Side-chain substitutions in a minibinder against a DUF2124 protein

The target was a DUF2124 domain-containing protein from Euryarchaeota.

Target sequence: MKVIDQKNGISNMLNSFRKLVNKSNKITFVGCPGFCTPFAELLAYAIRNTNKEMVFVPKLEYDKAKRIDFTEYGMQLSEYIDAIADTVVLLGGLAMPRIGVNAKDAKNLVKKIAEENCSVIGVCFMNVFKKYGWDTQIDFDYIINADMVITTYASEE

Starting minibinder sequence: MTLKELAEEAQDFFEDGKNPDLFRWAYSEKDGELVVDIYRNGEKLTEEEKQVVLDAYIEFMKQ

Computed backbone of the complex, before any changes:
């Protein structure tokens, strides 16, 4: 993978995501239920006005995929829907060892739900796809990683 | 419900997500900045309760 952009802050992560999915018509997010759901909803919120269909798959259970709808309370999971999409977004929480999902099975899920010429995007914090070796086992087209930049200031006088 | 019980409930929710409607996250923008409100069982959390759930989210992420 090559670095193609480096910025800070949540707003810049969302802007990077908007650019990567600009031409997407249907996006399937894959993540752990509970922990990843707010993150998927945040990303979906960022593109809420683009007429794109959005789906969430809990872990690898593609037959339990649900549509993400914009409501007065934000993005919410709604009805069961087909997970096949032209863009698949793997969320970093999925790669955490405690979730019990290995990269090989995640790769096989992507093959199952990816349309021809599907874009495969990782979105994570703390570089977890690289930390747990997913970046070399899954054919990501892009990975958005949000690192924390810490600046320490000291008084000069 | 105590703030300690809320934190424990949030950790359980992040771990398994068995009740996906327990917490709802409402994103919006105010003065150009992203704002989140959190609802538990349809009731909006106070700012103190919200911070407890957000802290639990960060702690879960570090594990």
């Amino acid at each position: 993978m090559k670095v193609i952009d480096q910025k800070n802050g949540i707003s810049n992560m969302l802007n990077s995501f908007r650019k990567l999915v600009n031409k997407s018509n249907k996006i399937t997010f894959v993540g752990c239920p509970g922990f990843c759901t707010p993150f998927a909803e945040l990303l979906a919120y960022a593109i809420r006005n683009t007429n794109k269909e959005m789906v969430f798959v809990p872990k690898l259970e593609y037959d339990k995929a649900k549509r993400i709808d914009f409501t007065e309370y934000g993005m919410q999971l709604s009805e069961y829907i087909d997970a096949i999409a032209d863009t698949v977004v793997l969320l970093g929480g999925l790669a955490m060892p405690r979730i019990g999902v290995n990269a090989k099975d995640a790769k096989n899920l992507v093959k199952k739900i990816a349309e021809e010429n599907c874009s495969v995007i990782g979105v994570c914090f703390m570089n977890v796809f690289k930390k747990y070796g997913w970046d070399t086992q899954i054919d990501f087209d892009y990975i958005i990683n949000a690192d924390m930049v810490i600046t320490t200031y000291a008084s000069e006088e | 419900m105590t703030l300690k019980e809320l934190a424990e409930e949030a950790q359980d929710f992040f771990e398994d997500g068995k009740n996906p409607d327990l917490f709802r996250w409402a994103y919006s923008e105010k003065d150009g900045e992203l704002v989140v409100d959190i609802y538990r069982n349809g009731e909006k959390l106070t700012e103190e309760e919200k911070q407890v759930v957000l802290d639990a989210y960060i702690e879960f992420m570090k594990q």

None of these binders was made or assayed, so every structure and every effect on binding is a prediction.

The first variant carried glutamine in place of Phe14, a residue of the binder's first helix that lay against the target's Phe35 and shared a main-chain hydrogen bond with it. It ranked lower than the starting design, which remained the template for further substitutions. The variant could not be placed reliably on the target. A polar amide was probably a poor replacement for a ring resting on another ring.

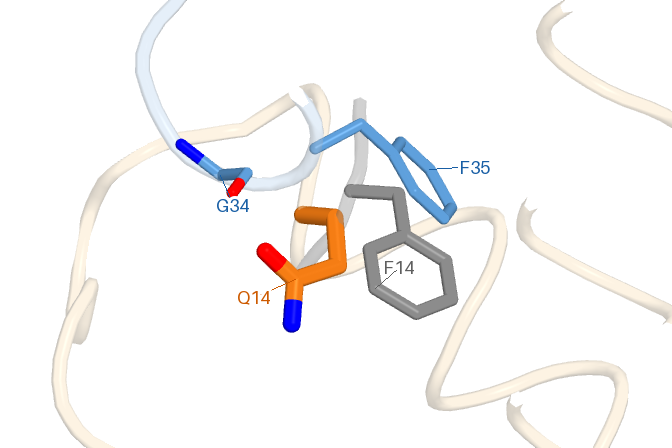
Glutamine in place of Phe14 near target Gly34 and Phe35, with the old side chain gray, the new one orange and the target's residues blue. Each close-up shows one of several predicted models, with close polar atoms joined by dashes; only those that persist from model to model count as bonds in the text.

Proline was tried in place of Ala26, which touched the target's Tyr73 from the binder's first strand. This variant ranked far lower, and no dependable binding arrangement emerged. Proline lacks an amide hydrogen and restricts the main chain, so it may have distorted the strand.

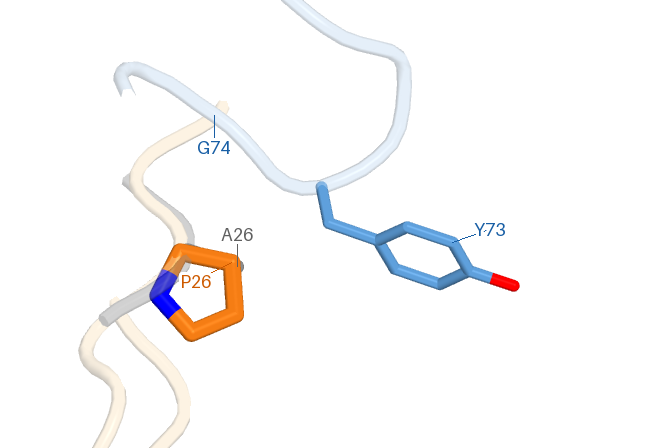
Proline in place of Ala26, with target Tyr73 and Gly74.

Tryptophan in place of Phe14, the partner of target Phe35, was combined with tyrosine in place of Glu29, a first-strand residue that only grazed target Tyr45. The pair was expected to hurt binding. Trp14 spread over target Gly34, Phe35 and Pro38, and Tyr29 settled against Tyr45, but the main-chain bond to Phe35 disappeared and the binder's Tyr57 lost contact with Pro38. The bulkier indole may have crowded this patch, although its effect was not isolated.

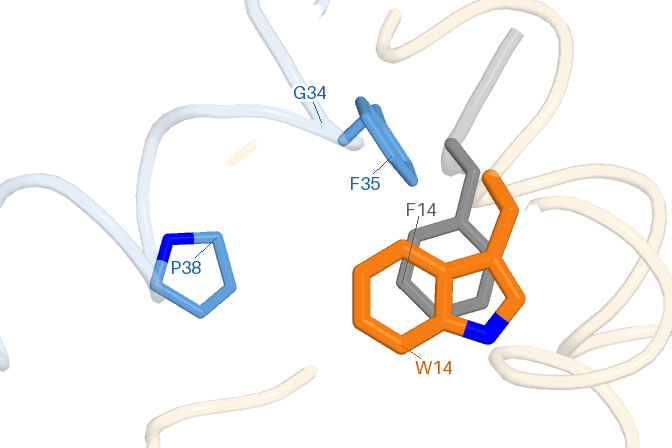
Tryptophan in place of Phe14, with target Gly34, Phe35 and Pro38.

Another variant had phenylalanine in place of Trp25, which rested on the target's Pro38 from the first strand. It ranked higher and became the template. Phe25 kept the contact with Pro38, while the binder's Glu29 gained a backbone hydrogen bond with target Tyr45 and a salt bridge to target Arg48, and binder Lys62 reached target Ile150. The smaller ring apparently covered the proline well enough while letting other parts of the binder settle closer.

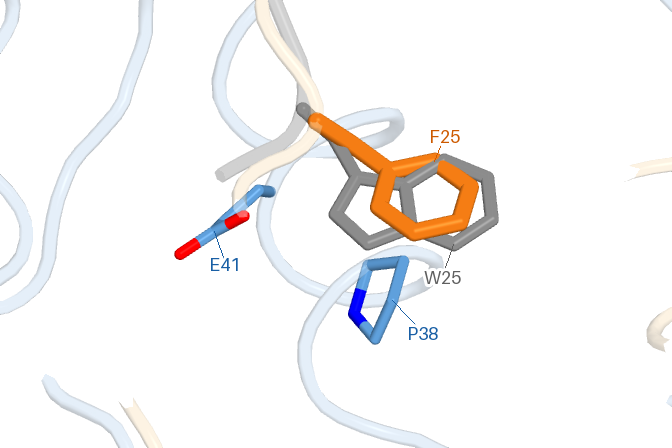
Phenylalanine in place of Trp25, with target Pro38 and Glu41.

Methionine in place of Phe14 came together with threonine in place of Gln63. The former residue lay on target Phe35, and the latter, at the binder's C-terminus, was hydrogen-bonded to target Arg98. The result ranked lower than the template. Thr63 still bonded to Arg98, and Met14 still touched Phe35, but without the main-chain bond. Binder Tyr57 gained a bond to the backbone of target Gly34, and Lys62 left target Ile150. A flexible chain at position 14 may have positioned the helix less well than a ring, though either substitution could have contributed.

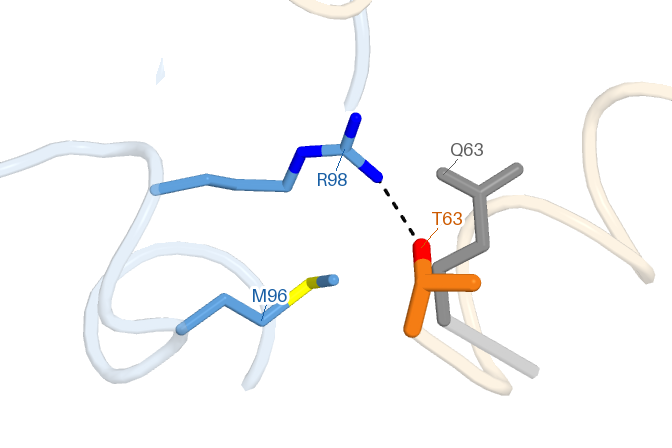
Threonine in place of Gln63, with target Met96 and Arg98.

Tyrosine was introduced alone in place of Phe13, a first-helix residue lying over the target's Gly34. The substitution was expected to hurt and was not kept. Tyr13 covered the same glycine, but Ile58 in the binder's second helix lost contact with target Met148. The hydroxyl found no hydrogen-bond partner on the target, and the local contacts offered no clear explanation.

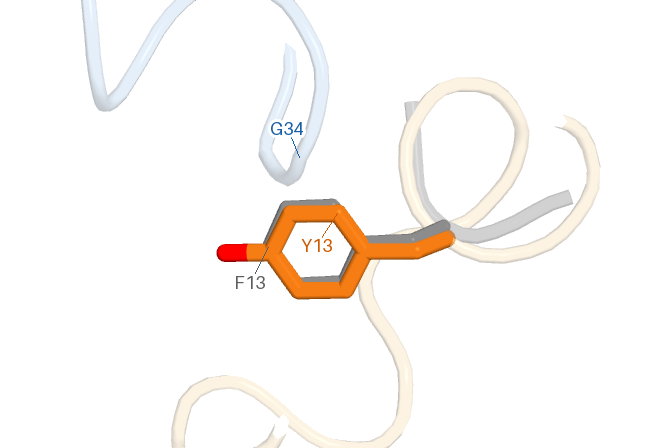
Tyrosine in place of Phe13, with target Gly34.

The next variant combined methionine in place of Phe14, aspartate in place of Glu15 and glutamine in place of Glu29. On the target, Phe14 had engaged Phe35, Glu15 had paired with Arg98, and Glu29 had bonded to Tyr45 and Arg48. This combination ranked lower. Asp15 preserved its salt bridge, but Met14 lacked the main-chain bond and Gln29 merely leaned on Tyr45. Binder Tyr57 shifted its hydrogen bond from target Phe35 to Gly34, Ile58 left target Met148, and Gln63 gained a backbone bond with target Tyr132. Losing both bonds to Phe35 was one plausible cause among several.

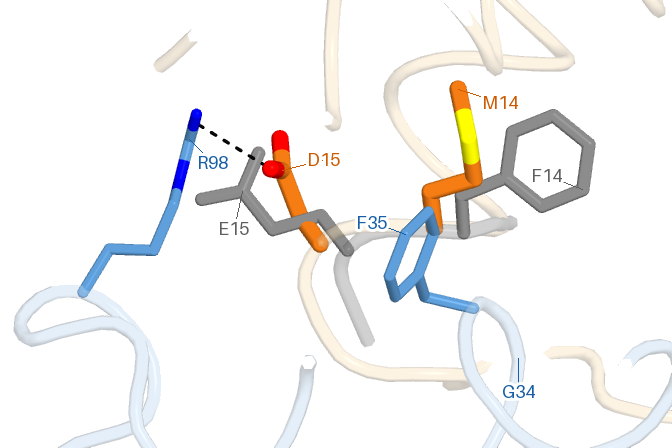
Methionine in place of Phe14 and aspartate in place of Glu15, with target Gly34, Phe35 and Arg98.

Lysine was put in place of Arg24, a first-strand residue in contact with the target's Gln76. The substitution was expected to help, and it entered the template. Lys24 still touched Gln76, and the neighboring Phe25 gained a backbone hydrogen bond with that residue, although Glu29 lost its salt bridge to target Arg48. With the charge unchanged, the likeliest explanation was that the slimmer side chain let the binder's strand approach the target's.

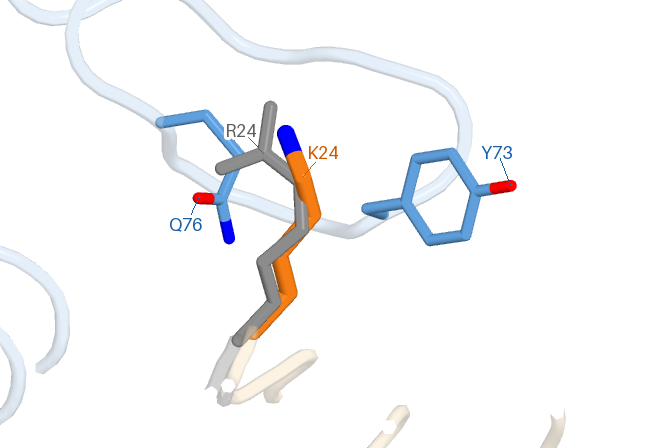
Lysine in place of Arg24, with target Tyr73 and Gln76.

Leucine in place of Ala26 enlarged the side chain facing target Tyr73. The ranking was essentially unchanged. Leu26 kept that contact and Lys24 gained a salt bridge to target Glu41. However, Phe25 lost its bond with target Gln76, and the binder's Tyr27 and Tyr39 no longer rested on target Pro38 and Tyr73, respectively. Gains and losses seemed to cancel, and the template retained alanine.

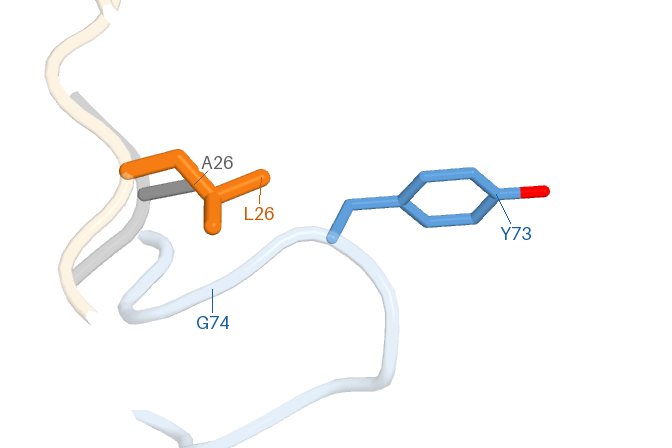
Leucine in place of Ala26, with target Tyr73 and Gly74.

Threonine in place of Asp16, a first-helix residue that brushed target Pro33, accompanied phenylalanine in place of Tyr27. From the first strand, Tyr27 had lain along a target helix at Pro38, Glu41, Leu42 and Tyr45, donating a hydrogen bond to the Pro38 backbone. The variant ranked higher, and both substitutions were carried forward. Thr16 remained peripheral, while Phe27 kept the contacts with Glu41, Leu42 and Tyr45 and gave up those with Pro38. This largely nonpolar surface may have suited a ring with no hydroxyl to strip of water, but a contribution from Thr16 could not be excluded.

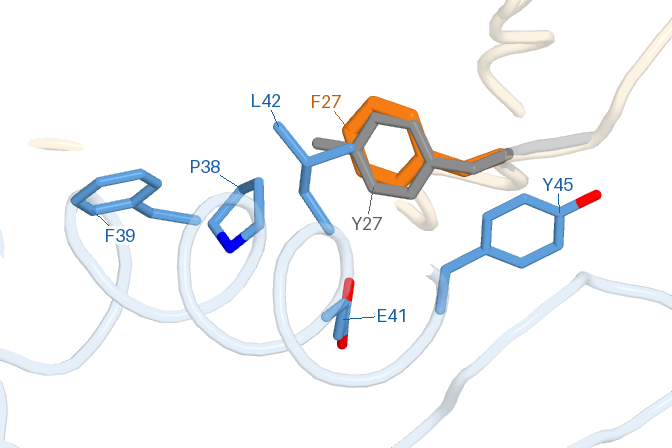
Phenylalanine in place of Tyr27, with target Pro38, Phe39, Glu41, Leu42 and Tyr45.

Aspartate was tried in place of Glu29, which touched target Tyr45 and made a backbone hydrogen bond with it. The variant ranked about level with the template and was not adopted. Asp29 kept those interactions, adding a further hydrogen bond to Tyr45 and a salt bridge to target Arg48, and binder Met61 met target Met126. The extra polar contacts perhaps did little more than replace interactions with water.

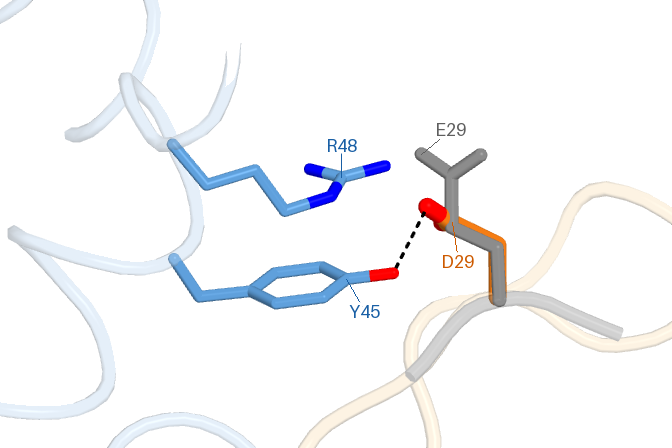
Aspartate in place of Glu29, with target Tyr45 and Arg48.

Leucine in place of Phe25 was paired with threonine in place of Tyr57. Phe25 had engaged target Pro38 and Gln76, while Tyr57, in the second helix, lay against target Phe35 and Pro38 and bonded to the Phe35 backbone. Together the substitutions were expected to hurt greatly. No trustworthy complex was obtained, plausibly because two rings had been removed from around Pro38 and threonine was too short to stand in for tyrosine.

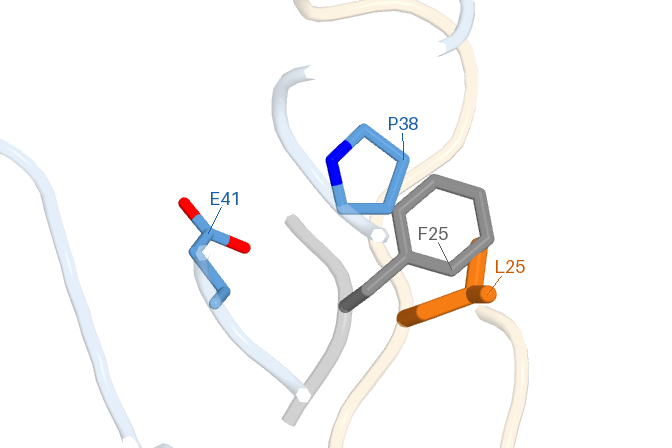
Leucine in place of Phe25, with target Pro38 and Glu41.

Arginine in place of Lys24 and tryptophan in place of Phe25 restored the starting residues where the strand met target Gln76 and Pro38. This variant ranked far lower. Arg24 touched target Tyr73 instead of Gln76, Trp25 stayed on Pro38 without the backbone bond to Gln76, and Phe14 lost its main-chain bond to target Phe35. The result supported the inference that the larger pair kept the binder from seating closely.

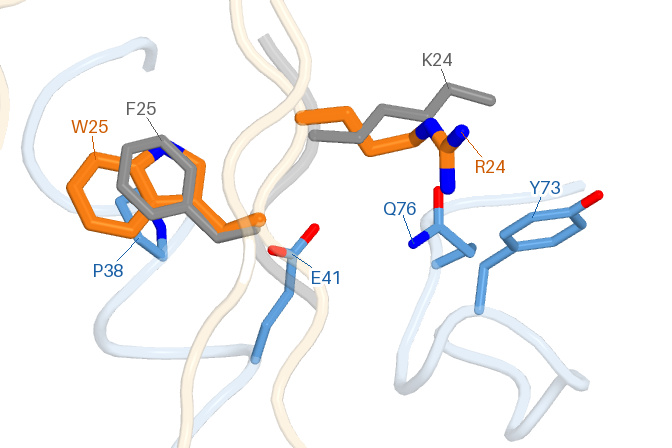
Tryptophan in place of Phe25 and arginine in place of Lys24, with target Pro38, Glu41, Tyr73 and Gln76.

A further variant carried tyrosine in place of Phe13, leucine in place of Glu15 and glycine in place of Ser28. Phe13 had covered target Gly34, Glu15 had formed a salt bridge from the first helix to target Arg98, and Ser28 in the first strand had scarcely reached target Tyr45. The set ranked higher and became the template. Tyr13 stayed on Gly34, Leu15 lay against Arg98, Gly28 remained marginal, and Phe27 gained contact with target Pro38. Since Tyr13 alone had ranked lower earlier, the benefit probably came from the other substitutions or the altered context. Leucine may have suited the aliphatic stem of the arginine.

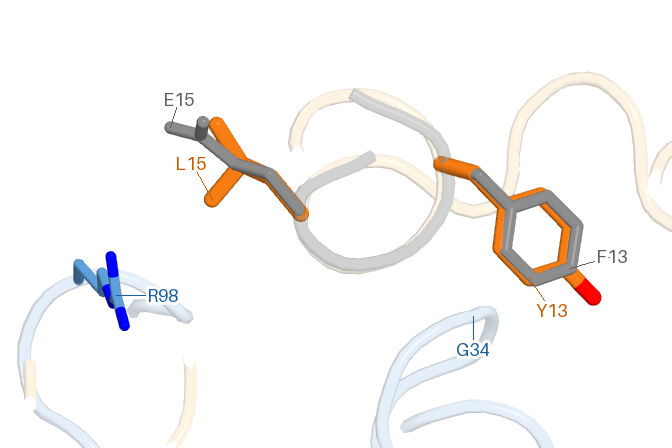
Tyrosine in place of Phe13 and leucine in place of Glu15, with target Gly34 and Arg98.

Proline in place of Phe25 and methionine in place of Phe27 altered two residues that shared target Pro38. Phe25 also bonded with target Gln76, and Phe27 covered target Glu41, Leu42 and Tyr45. The variant ranked far lower, and its position on the target was uncertain. Proline probably disturbed the strand's backbone bonding, and methionine offered no flat face to the target helix, but these effects could not be separated.

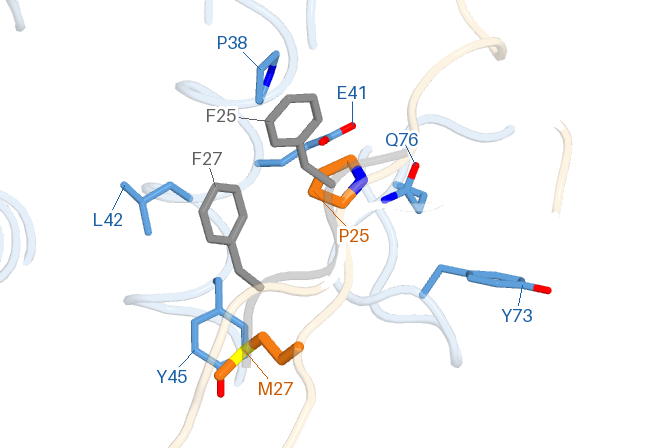
Methionine in place of Phe27 and proline in place of Phe25, laid onto the template's pose, with target Pro38, Glu41, Leu42, Tyr45, Tyr73 and Gln76.

Alanine in place of Tyr13, histidine in place of Phe25 and tyrosine in place of Phe60 were introduced together. On the target, Tyr13 had met Gly34, and Phe25 had met Pro38 and Gln76. Phe60, in the second helix, had nestled among target Phe35, Met96 and Arg98, with a backbone bond to the arginine. These changes were expected to hurt severely. Ala13 hardly reached Gly34, His25 kept only Pro38, and Tyr60 made no lasting contact. Binder Tyr57 also lost its hold on Phe35, and Phe27 left Pro38. Added polarity at nonpolar sites and a missing ring may jointly have loosened the interface.

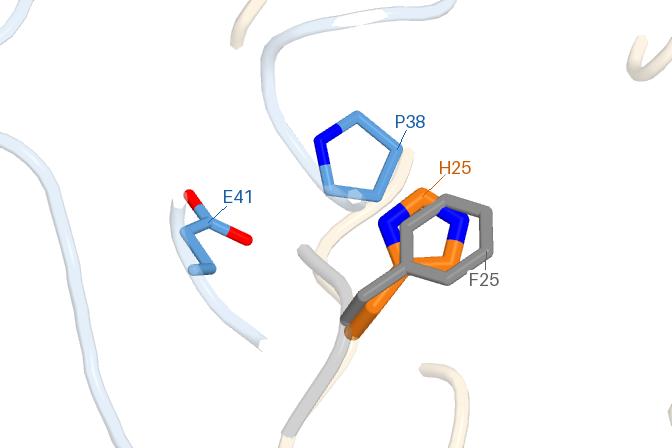
Histidine in place of Phe25, with target Pro38 and Glu41.

Phenylalanine in place of Tyr57 removed only the hydroxyl from a residue that touched target Phe35 and bonded to its backbone. The variant ranked lower. Phe57 contacted target Phe35 and Pro38 but could not form the hydrogen bond, and Tyr13 slipped off target Gly34. Unlike the hydroxyl at binder position 27, this one appeared to repay the cost of leaving water.

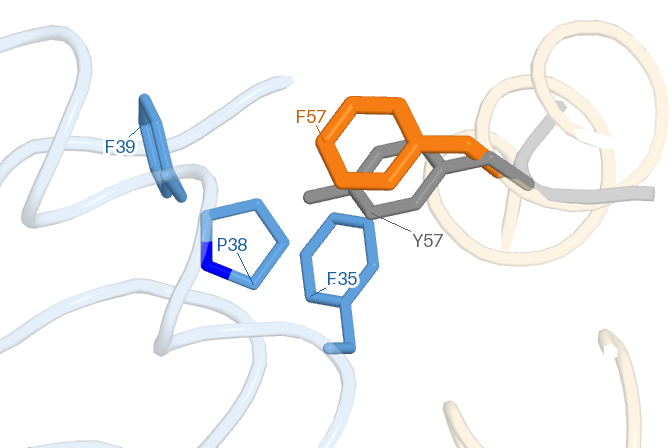
Phenylalanine in place of Tyr57, with target Phe35, Pro38 and Phe39.

Isoleucine in place of Gly17, a loop residue just within reach of target Pro33 and Gly34, was combined with tryptophan in place of Tyr57, the partner of target Phe35. The pair ranked far lower. Ile17 had no persistent target contact. Trp57 kept the bond to the Phe35 backbone and touched target Phe35, Pro38 and Phe39, but Phe60 no longer rested against target Arg98. The indole may have displaced its neighbor, or the loop may have needed the flexibility of glycine.

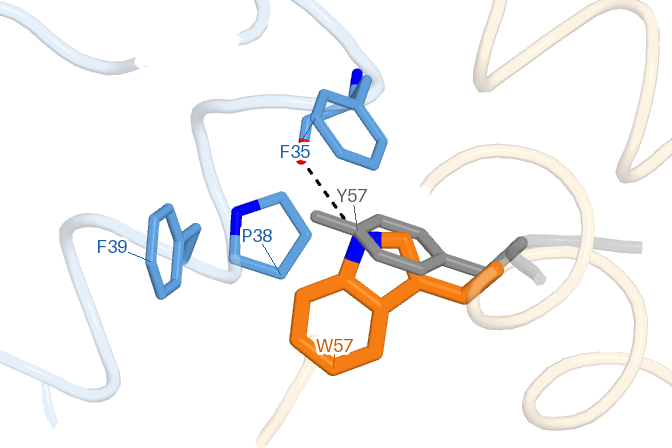
Tryptophan in place of Tyr57, with target Phe35, Pro38 and Phe39.

The best design overall was the template carrying Tyr13, Leu15, Thr16, Lys24, Phe25, Phe27 and Gly28. It ranked far higher than the starting design, and its interface was predicted with confidence.

Final minibinder sequence: MTLKELAEEAQDYFLTGKNPDLFKFAFGEKDGELVVDIYRNGEKLTEEEKQVVLDAYIEFMKQ

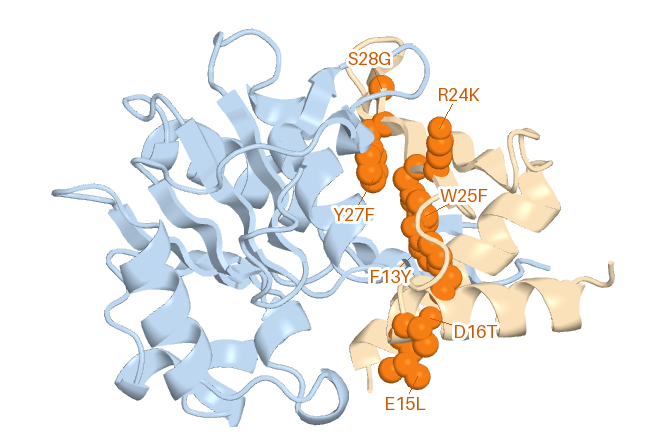
The whole final complex, with the target pale blue, the binder pale orange and the side chains that differ from the start as orange spheres.

The predictions favored a binder that surrounded the target's Phe35 with nonpolar side chains and hydrogen-bonded to its backbone. Binder Phe14 and Tyr57 supplied those bonds, Phe60 and Met61 completed the cluster, and Ile58 and Met61 extended it to target Met148. Along the binder's first strand, the favored arrangement had lysine at 24 beside target Gln76, phenylalanine at 25 on target Pro38, and phenylalanine at 27 across the target helix from Pro38 to Tyr45. Leucine at 15 could take the place of a salt bridge to target Arg98, although it, like Phe27, was judged only alongside other substitutions. Position 26 tolerated alanine or leucine, and position 29 either acidic residue.

The predictions disfavored proline in the first strand, tryptophan at 25 and loss of the Tyr57 hydroxyl, and every variant that replaced Phe14, Phe25 or Tyr57 ranked lower. Larger rings and additional salt bridges brought no dependable gain in predicted binding. The preferred designs had rings sized to fit around the target's Phe35 and Pro38 while preserving the backbone hydrogen bonds with its Phe35 and Gln76.